# Substitutions in an antibody against a bacterial AAA-type ATPase domain

The target was a bacterial protein containing an AAA-type ATPase core domain. The site spanned strands bearing E82, K84, I113, K115, H126 and D129, and a protruding stretch from R117 to W125.

Target sequence: MHIESISLKNFKSFRRAQMEGIPKFCVLVGANGTGKSTLFGVFDFLREALSSNLHTALVKAGGSRGFQEVKSRGAEGNIEIELKFREHDNAPLVTYFLEIGEDNGRPIVEREILKYRRGSGGQPWHFLDFSRGVGIRAGSHFVNEI

Starting antibody Fv: VH: QVQLQESGPGLVKPSETLSLTCTVSGGSTSDRIKLWGWIRQPPGKGLEWIGSIDYDGDTNYNPSLKSRVTISVDTSKNQFSLKMNSMTAADTAVYYCARLTPVRTDSGELIGSDYFDYWGQGTLVTVSS VL: QSALTQPPSVSGAPGQRVAISCTGSSANFNDDNDAHWYQQLPRTAPKLLIYGNDKRASGVPDRFSGSQSGTSASLVITGLQPEDEADYFCQSWDNSLGADVFGTGTKVTVL

Co-folded model of the target and the binder:
Amino acid sequence: MHIESISLKNFKSFRRAQMEGIPKFCVLVGANGTGKSTLFGVFDFLREALSSNLHTALVKAGGSRGFQEVKSRGAEGNIEIELKFREHDNAPLVTYFLEIGEDNGRPIVEREILKYRRGSGGQPWHFLDFSRGVGIRAGSHFVNEI
Amino acid sequence: QVQLQESGPGLVKPSETLSLTCTVSGGSTSDRIKLWGWIRQPPGKGLEWIGSIDYDGDTNYNPSLKSRVTISVDTSKNQFSLKMNSMTAADTAVYYCARLTPVRTDSGELIGSDYFDYWGQGTLVTVSS
Amino acid sequence: QSALTQPPSVSGAPGQRVAISCTGSSANFNDDNDAHWYQQLPRTAPKLLIYGNDKRASGVPDRFSGSQSGTSASLVITGLQPEDEADYFCQSWDNSLGADVFGTGTKVTVL
């Protein structure tokens, strides 16, 4: 698996951060406290959210305050995470996107997308396109809220 | 309601570069599902797909035109654009911008068989000395 | 150069049924790709008519219907009306070209 892009909005110290064109061999350099551990913590957060639930992942990442601690201080809007990756060099590019909000003190999935472009045919397949509050939006989201 | 509007010069000299812009309103070029495309139609003839671009700048081009086409997107202006180098009289056509949307199945799955759901009104580009 | 093949023209009297064929290949019509149809009135932009083989776009009358089988797609107009006089184009992705392709176009004439 090779991650080619990471985009974050309102996640801990990252109000807005983007890394594109990430090579297979990548070295993060910087002083302690510059966000290196927060960046790697995104993957632990996603793993917990997908394997357990959103509430548990937020408490693990932000303590008892959960969403309020994980969301960037003073930020407007929801937490957003986007990953672009390939399973191997010739695999289709996969995009995963997750938007996390809060409703009456409960963390919620606002948007979740999983898509990939198939082979030489070129057109993307969308395995998941969840959007909260959009008409008769069929389907579900992968991340359980509780 | 999504609306698309082409803008740019209507006359281009042979060997010069065509530059067109499509302005999107009622929708967003930052949409992670939609694609934004260019199509042309020579007078009295059929439709030819030129290419498409997503919110993130990923492009697909018609292989017959790829060597001289560049499509770009500016999500901050809600616009996308077409540049086509080395124009000839054969490139005289009406140029359309359009949005592409994937088909959704009854179960709610998306299939990557995109269709052009909104079109601009078109702009005639004449290549003449 | 690969295009979806359509008859150049079809005609019918008001109230009659006309059908427009769109012939491609397994590179166009398969599990991943569908046929889509557009109506182009004189001196106007194309307008989406049918998508996903058989789904009508918003505001399209139910006298328009689409289908797909094998390597061919079909658009049927029943109860033909004078305002249906237009050019009709099919479209699909072509897996072998890696491109979107449009059909050669069919002019519908209402007699």
């Amino acid at each position: 698996m090779h991650i080619e892009s990471i985009s974050l909005k309102n996640f801990k110290s990252f109000r807005r951060a983007q890394m594109e064109g990430i090579p297979k061999f990548c070295v993060l350099v910087g002083a302690n406290g510059t966000g290196k551990s927060t960046l790697f913590g995104v993957f632990d957060f996603l793993r917990e959210a997908l394997s357990s639930n959103l509430h548990t992942a937020l408490v693990k990442a932000g303590g008892s305050r959960g969403f309020q601690e994980v969301k960037s201080r003073g930020a407007e809007g929801n937490i957003e995470i986007e990953l672009k990756f390939r399973e191997h060099d010739n695999a289709p590019l996969v995009t995963y996107f997750l938007e996390i909000g809060e409703d009456n003190g409960r963390p919620i999935v606002e948007r979740e997308i999983l898509k990939y472009r198939r082979g030489s045919g070129g057109q993307p397949w969308h395995f998941l396109d969840f959007s909260r509050g959009v008409g008769i939006r069929a389907g579900s989201h992968f991340v359980n809220e509780i | 309601q999504v609306q698309l509007q082409e803008s740019g010069p209507g006359l281009v000299k042979p060997s010069e570069t065509l530059s067109l812009t499509c302005t999107v309103s009622g929708g967003s070029t930052s949409d992670r599902i939609k694609l934004w495309g260019w199509i042309r139609q020579p007078p009295g003839k059929g439709l030819e797909w030129i290419g498409s671009i997503d919110y993130d700048g990923d492009t697909n081009y018609n292989p017959s035109l790829k060597s001289r086409v560049t499509i770009s997107v500016d999500t901050s202006k809600n616009q996308f654009s077409l540049k086509m180098n080395s124009m000839t009289a054969a490139d005289t056509a009406v140029y359309y911008c359009a949005r592409l949307t994937p088909v959704r199945t009854d179960s709610g799955e998306l299939i990557g068989s995109d269709y052009f759901d909104y079109w601009g009104q078109g702009t005639l580009v004449t290549v003449s000395s | 150069q690969s295009a979806l093949t359509q008859p150049p023209s079809v005609s019918g009297a008001p109230g009659q049924r006309v059908a427009i064929s769109c012939t491609g290949s397994s590179a166009n019509f398969n599990d991943d790709n569908d046929a889509h149809w557009y109506q182009q009135l004189p001196r106007t932009a194309p307008k989406l008519l049918i998508y996903g083989n058989d789904k009508r776009a918003s505001g399209v009358p139910d006298r328009f219907s689409g289908s797909q089988s094998g390597t061919s797609a079909s658009l049927v107009i029943t109860g033909l009306q004078p305002e249906d006089e237009a050019d009709y184009f099919c479209q699909s992705w072509d897996n072998s070209l890696g491109a979107d392709v449009f059909g050669t176009g069919t002019k519908v004439t209402v007699l």

Heavy- and light-chain residues carry the prefixes H: and L:, and target residues have none. Numbering is sequential along each chain. All structures and binding effects here were computed, so they are plausible estimates rather than measurements.

Initially, H:R32 formed a salt bridge with E82, H:Y55 hydrogen-bonded to E82 and K84, and CDR-H3 ran alongside Q123 to D129. Each design was made from, and compared with, the best so far, called the parent.

## H:I33L and L:N95K

The model predicted that H:I33L with L:N95K weakened the interface. H:I33, in CDR-H1, had rested against I113, H126 and D129, while L:N95, in CDR-L3, had no consistent partner. The variant could not be placed confidently on the target, so contacts could not explain the decline. The parent was kept.

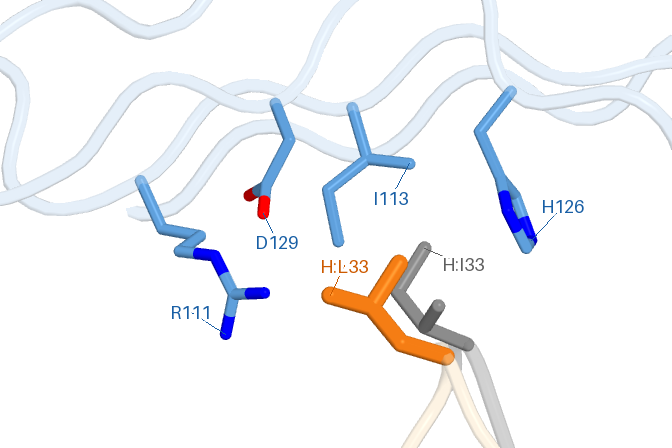
H:I33L near I113, H126 and D129, with the old side chain gray, the new one orange and target residues blue. Only one of the repeated predictions is pictured each time, with dashes for its possible hydrogen bonds; only those that persist from model to model count as bonds in the text.

## H:N60D and H:L110Q

In the variant with H:N60D and H:L110Q, predicted recognition was better. In CDR-H2, asparagine had only grazed R117, whereas the negatively charged aspartate formed a salt bridge with it. In CDR-H3, leucine had lain against H126 and D129, with a backbone hydrogen bond to H126. Glutamine kept that bond, lay against W125 and H126, and added hydrogen bonds to both.

The antibody also repositioned, bringing H:S107 against R137. Either substitution could have supplied the gain, and both were carried forward.

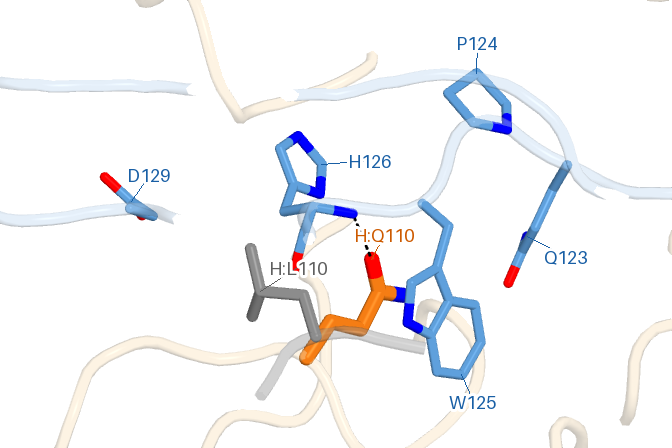
H:L110Q beside W125, H126 and D129.

## H:S107D

Predicted binding under H:S107D was about the same. This CDR-H3 serine had leaned on R137, but aspartate formed no salt bridge there and only brushed D129, G139 and S140. The R137 contact seemed dispensable, and the parent stayed.

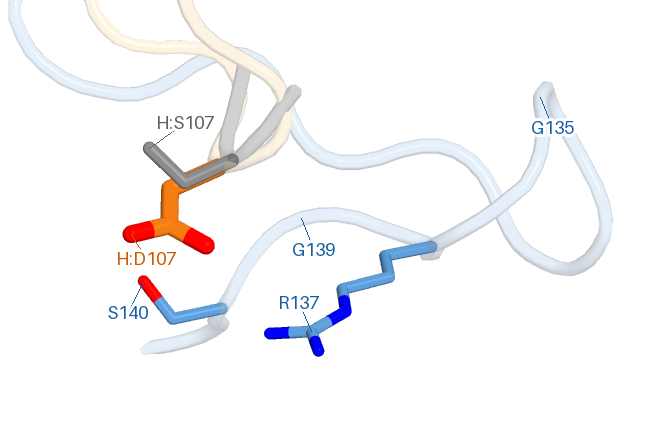
H:S107D near R137, G139 and S140.

## H:D114Y

H:D114Y boosted modelled binding. The CDR-H3 aspartate had made a backbone hydrogen bond with Q123. Tyrosine settled against Q123 and P124 and hydrogen-bonded to the P124 backbone, while the H:S107 contact with R137 disappeared. A ring with a polar tip probably suited this uncharged patch, where it could both cover surface and bond. This design became the parent.

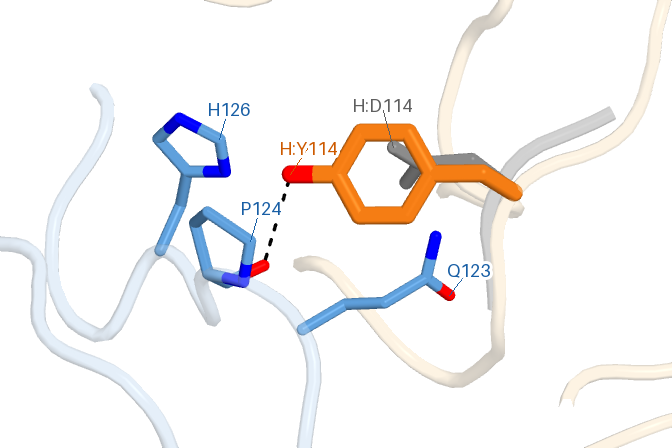
H:D114Y beside Q123, P124 and H126.

## H:D60W and H:D106S

Following H:D60W and H:D106S, the antibody was expected to bind far more weakly. Tryptophan spread over R117 and G122 to P124 and bonded to the loop backbone, but gave up the R117 salt bridge. Position H:106, in CDR-H3, was marginal before and after.

The H:D54 salt bridge with K115 also vanished, as did bonds from L:W93 and L:N95 to the loop. The bulky ring may have disrupted more than it added. Neither substitution was kept.

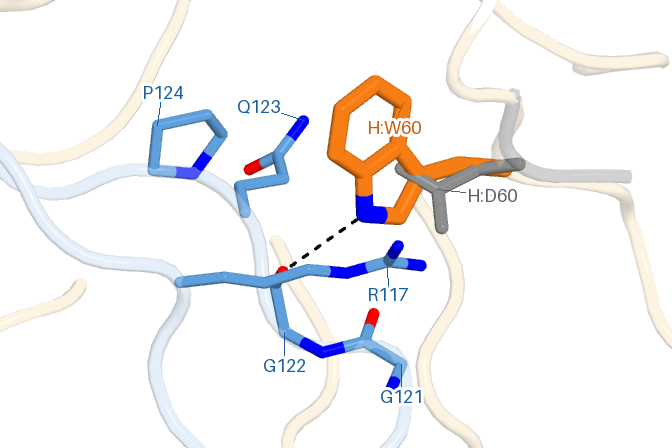
H:D60W against R117 and G121 to P124.

## H:D56S and H:R104K

The model predicted that H:D56S with H:R104K strengthened the interface. H:D56, in CDR-H2, had paired with K84 but also sat near the like-charged E82. Serine only skimmed K84, giving up attraction and repulsion together. In CDR-H3, lysine preserved arginine's salt bridge with D129.

Relief of repulsion was a plausible cause, although the substitutions were not tested separately. Both entered the parent.

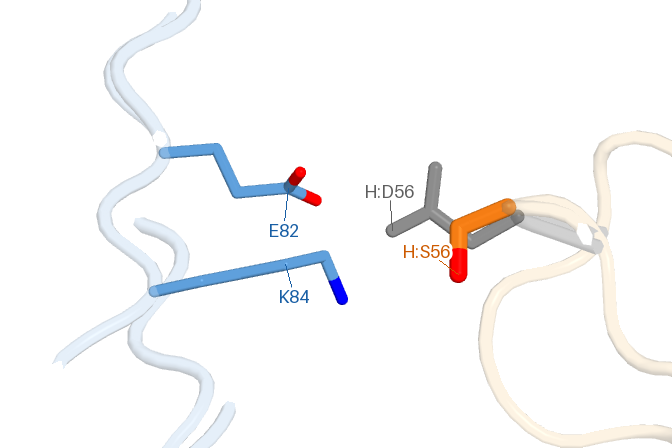
H:D56S near E82 and K84.

## H:T59W and H:Y114L

With H:T59W and H:Y114L, predicted recognition was much poorer. In CDR-H2, a faint contact with R117 became a backbone hydrogen bond. Leucine, lacking tyrosine's ring and hydroxyl, kept Q123 but lost P124. The antibody shifted, and H:Q110 lost its W125 contact and its bonds to H126. Those losses probably outweighed the gain, and the parent was retained.

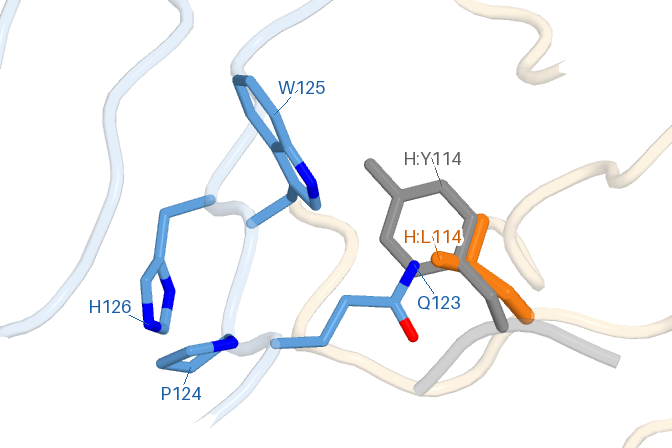
H:Y114L beside Q123, P124 and H126.

## H:D60G and H:G108D

Computed binding under H:D60G and H:G108D was severely impaired. Glycine could not maintain the R117 salt bridge. At H:108, in CDR-H3, a slight contact with D129 gave way to equally slight ones with A138 and S140. The antibody moved, breaking the H:D54 pairing with K115 and loosening H:Q110. Lost charge or altered loop shape could have been responsible, and the pair was dropped.

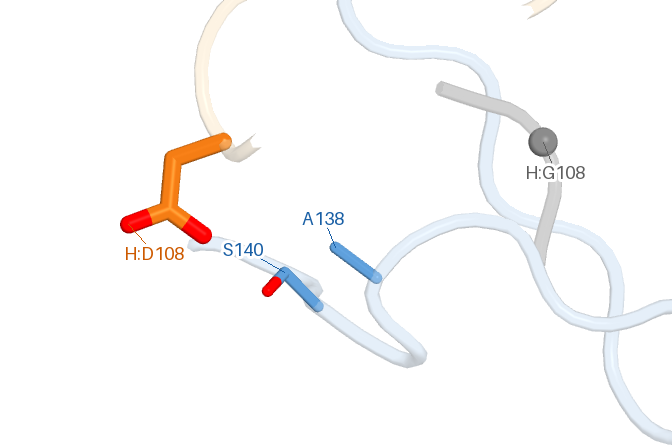
H:G108D near A138 and S140, with the old binder overlaid on the new pose.

## H:I33T and H:Y114L

H:I33T with H:Y114L sharply reduced modelled binding. The smaller, polar threonine kept I113 and D129 but exchanged H126 for F127. Leucine left Q123 and P124 and merely grazed W125. In the altered orientation, H:Q110 lost contacts with W125 and H126, which new ones elsewhere apparently did not offset. The parent stayed.

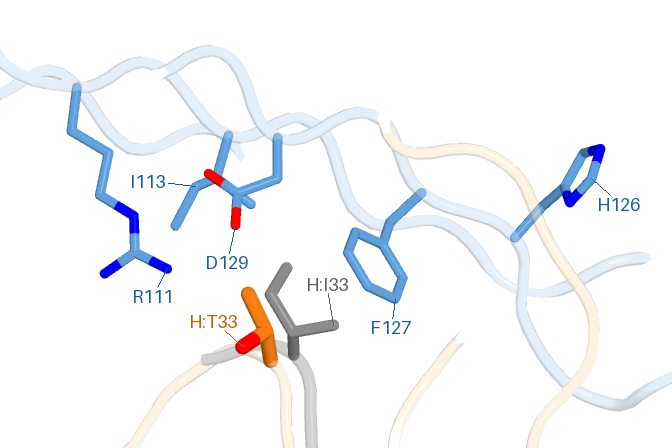
H:I33T near I113, H126, F127 and D129.

## H:Q110L and L:N95S

Following H:Q110L and L:N95S, the antibody was predicted to bind much more weakly. The restored leucine touched H126 and D129, but its nonpolar side chain could not replace glutamine's hydrogen bonds. L:N95 had by now acquired a bond to the S120 backbone, which the shorter serine lost. The H:K104 salt bridge also broke. Both amides may have helped hold the site, and both were retained.

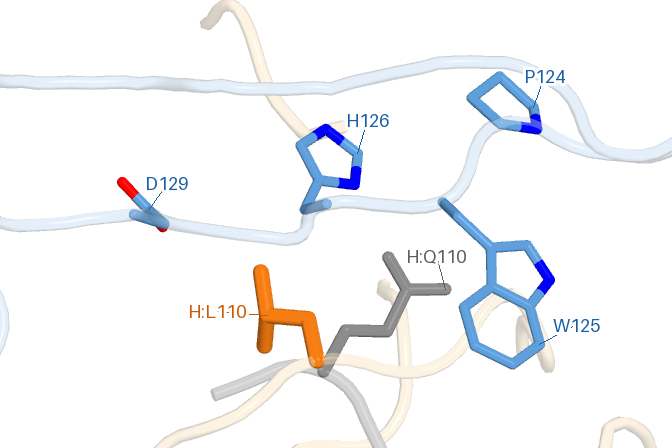
H:Q110L beside W125, H126 and D129.

## H:G108R and H:S113A

The model predicted a weaker interface for H:G108R with H:S113A. Arginine reached S140, while alanine lost the CDR-H3 serine's light touch on Q123. The antibody shifted, and hydrogen bonds from H:Q110 to H126 and from H:Y114 to P124 disappeared. A peripheral contact seemingly came at the expense of central ones, and the parent was unchanged.

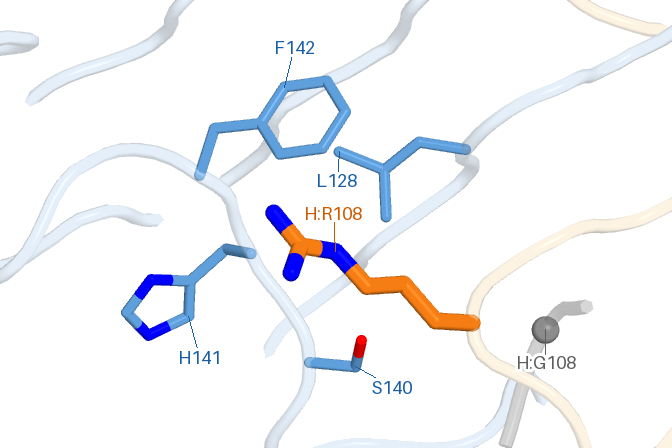
H:G108R near S140 and F142, with the old binder overlaid on the new pose.

## H:G112I

In the H:G112I variant, predicted recognition was far poorer. This CDR-H3 glycine had lain just within reach of W125, and isoleucine pressed against it. H:I111 then engaged H126, while H:Q110 lost its hold on that residue. The branched side chain probably forced the loop to rearrange, so glycine was kept.

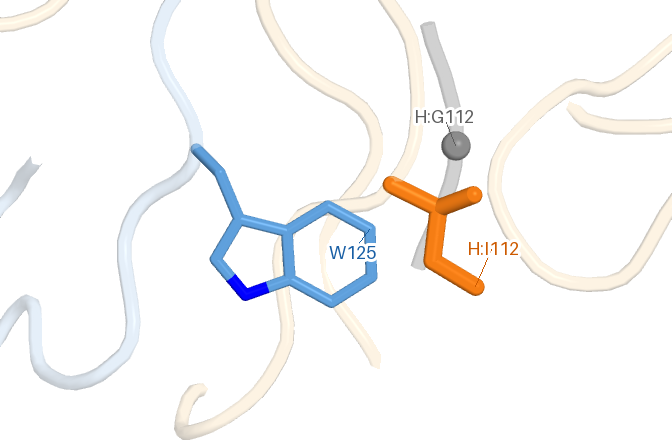
H:G112I beside W125.

## H:P102Y and H:G108K

Modelled binding under H:P102Y and H:G108K was greatly impaired. Where the CDR-H3 proline had brushed H126, tyrosine lay against it and hydrogen-bonded to D129. Lysine found no lasting partner. Salt bridges to K115 and D129 were lost, along with the H:Q110 contact with W125. Replacing proline and glycine, both of which shape backbones, may have distorted the loop. The parent stayed.

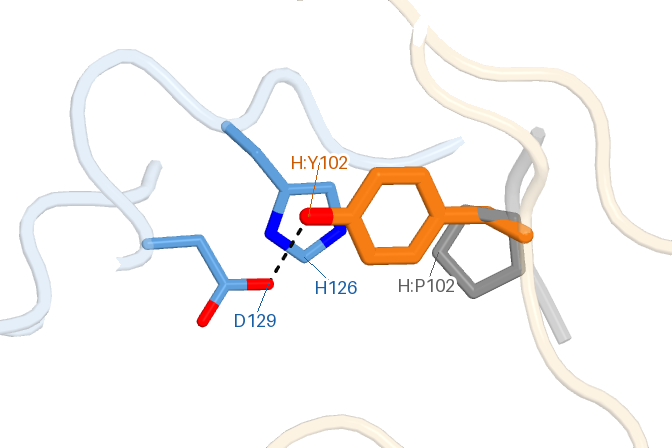
H:P102Y beside H126 and D129.

## H:G108R and H:S113Y

H:G108R with H:S113Y strongly reduced predicted binding. Arginine reached S140 and F142, and tyrosine met P124. However, the antibody repositioned, drawing CDR-H3 toward F127. H:I33 lost H126, and H:Q110 lost W125 and its bond to the H126 backbone. Larger side chains apparently displaced the existing fit, and neither was kept.

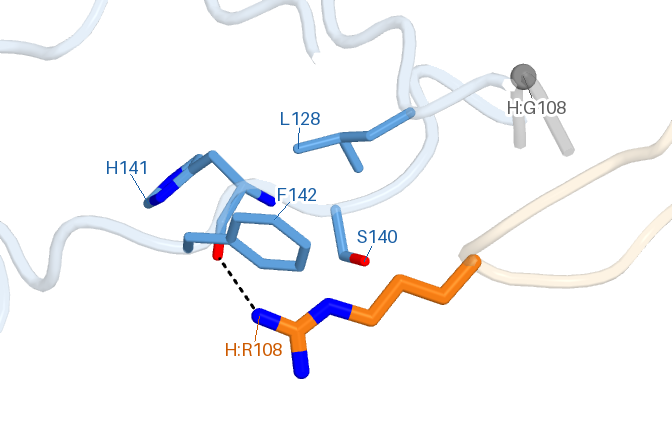
H:G108R near S140 and F142, with the old binder overlaid on the new pose.

## H:I111W

Following H:I111W, the antibody was expected to bind more weakly. The CDR-H3 isoleucine had scarcely reached W125, whereas tryptophan lay against it. Yet H:Q110 lost its bonds to H126, and H:D54 its salt bridge with K115. The aromatic contact was presumably worth less than these, and isoleucine was retained.

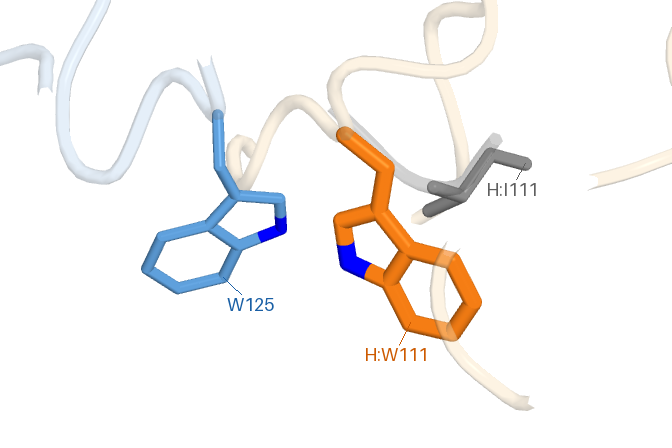
H:I111W beside W125.

## H:Y114L and L:N95S

The model predicted that H:Y114L with L:N95S greatly weakened the interface. Leucine touched Q123 but not P124, and serine lost the S120 bond. The antibody shifted, and H:Q110 again lost its hold on W125 and its bonds to H126. That loss recurred with H:Y114L alongside different partners, suggesting that tyrosine helped seat CDR-H3. The parent was kept.

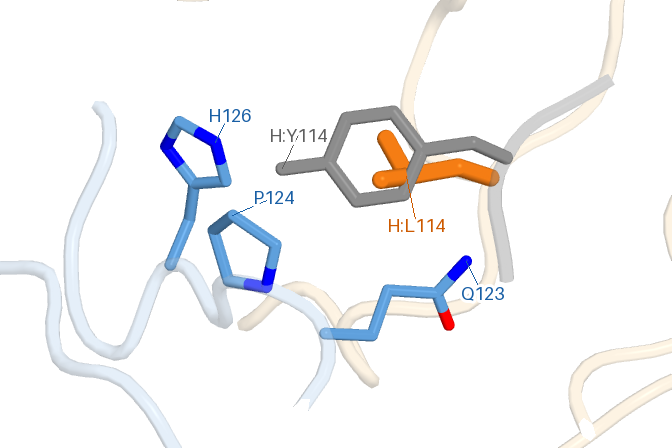
H:Y114L beside Q123, P124 and H126.

## The resulting antibody

The best design carried H:D56S, H:N60D, H:R104K, H:L110Q and H:D114Y. Its interface was modelled with confidence, and its predicted binding was far better than at the start.

Final sequence: VH: QVQLQESGPGLVKPSETLSLTCTVSGGSTSDRIKLWGWIRQPPGKGLEWIGSIDYSGDTDYNPSLKSRVTISVDTSKNQFSLKMNSMTAADTAVYYCARLTPVKTDSGEQIGSYYFDYWGQGTLVTVSS VL: QSALTQPPSVSGAPGQRVAISCTGSSANFNDDNDAHWYQQLPRTAPKLLIYGNDKRASGVPDRFSGSQSGTSASLVITGLQPEDEADYFCQSWDNSLGADVFGTGTKVTVL

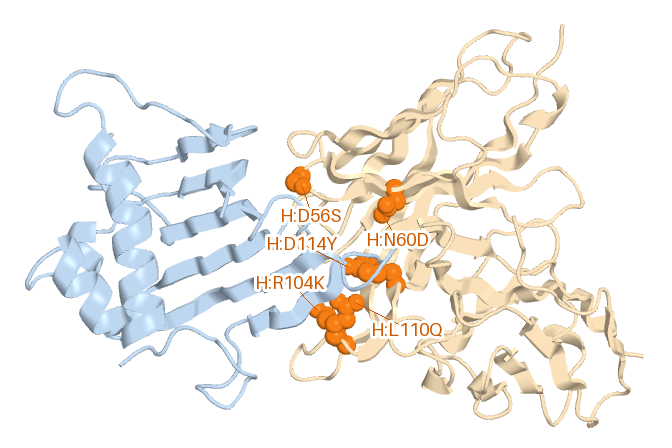
The final complex, with the target pale blue, the binder pale orange and substituted side chains as orange spheres.

## What this target wants

The predictions favored a polar amide at H:110 against W125 and H126, and tyrosine at H:114 against Q123 and P124. Around them, they favored complementary charges: H:D54 for K115, H:D58 and H:D60 for R117, H:R32 for E82, H:K104 for D129 and L:D32 for R118. A small neutral residue at H:56 appeared to suit the adjacent opposite charges of E82 and K84.

The preferred interface also kept nonpolar H:I33 against I113 and H126, H:Y55 bonded to E82 and K84, and L:W93 and L:N95 bonded to the G121 and S120 backbone.

The predictions argued against added bulk at H:111 or H:112. Designs replacing H:D60, H:G108 or H:Y114 also fared worse, although each carried a second substitution. New contacts generally did not pay when they loosened H:Q110 or broke established salt bridges.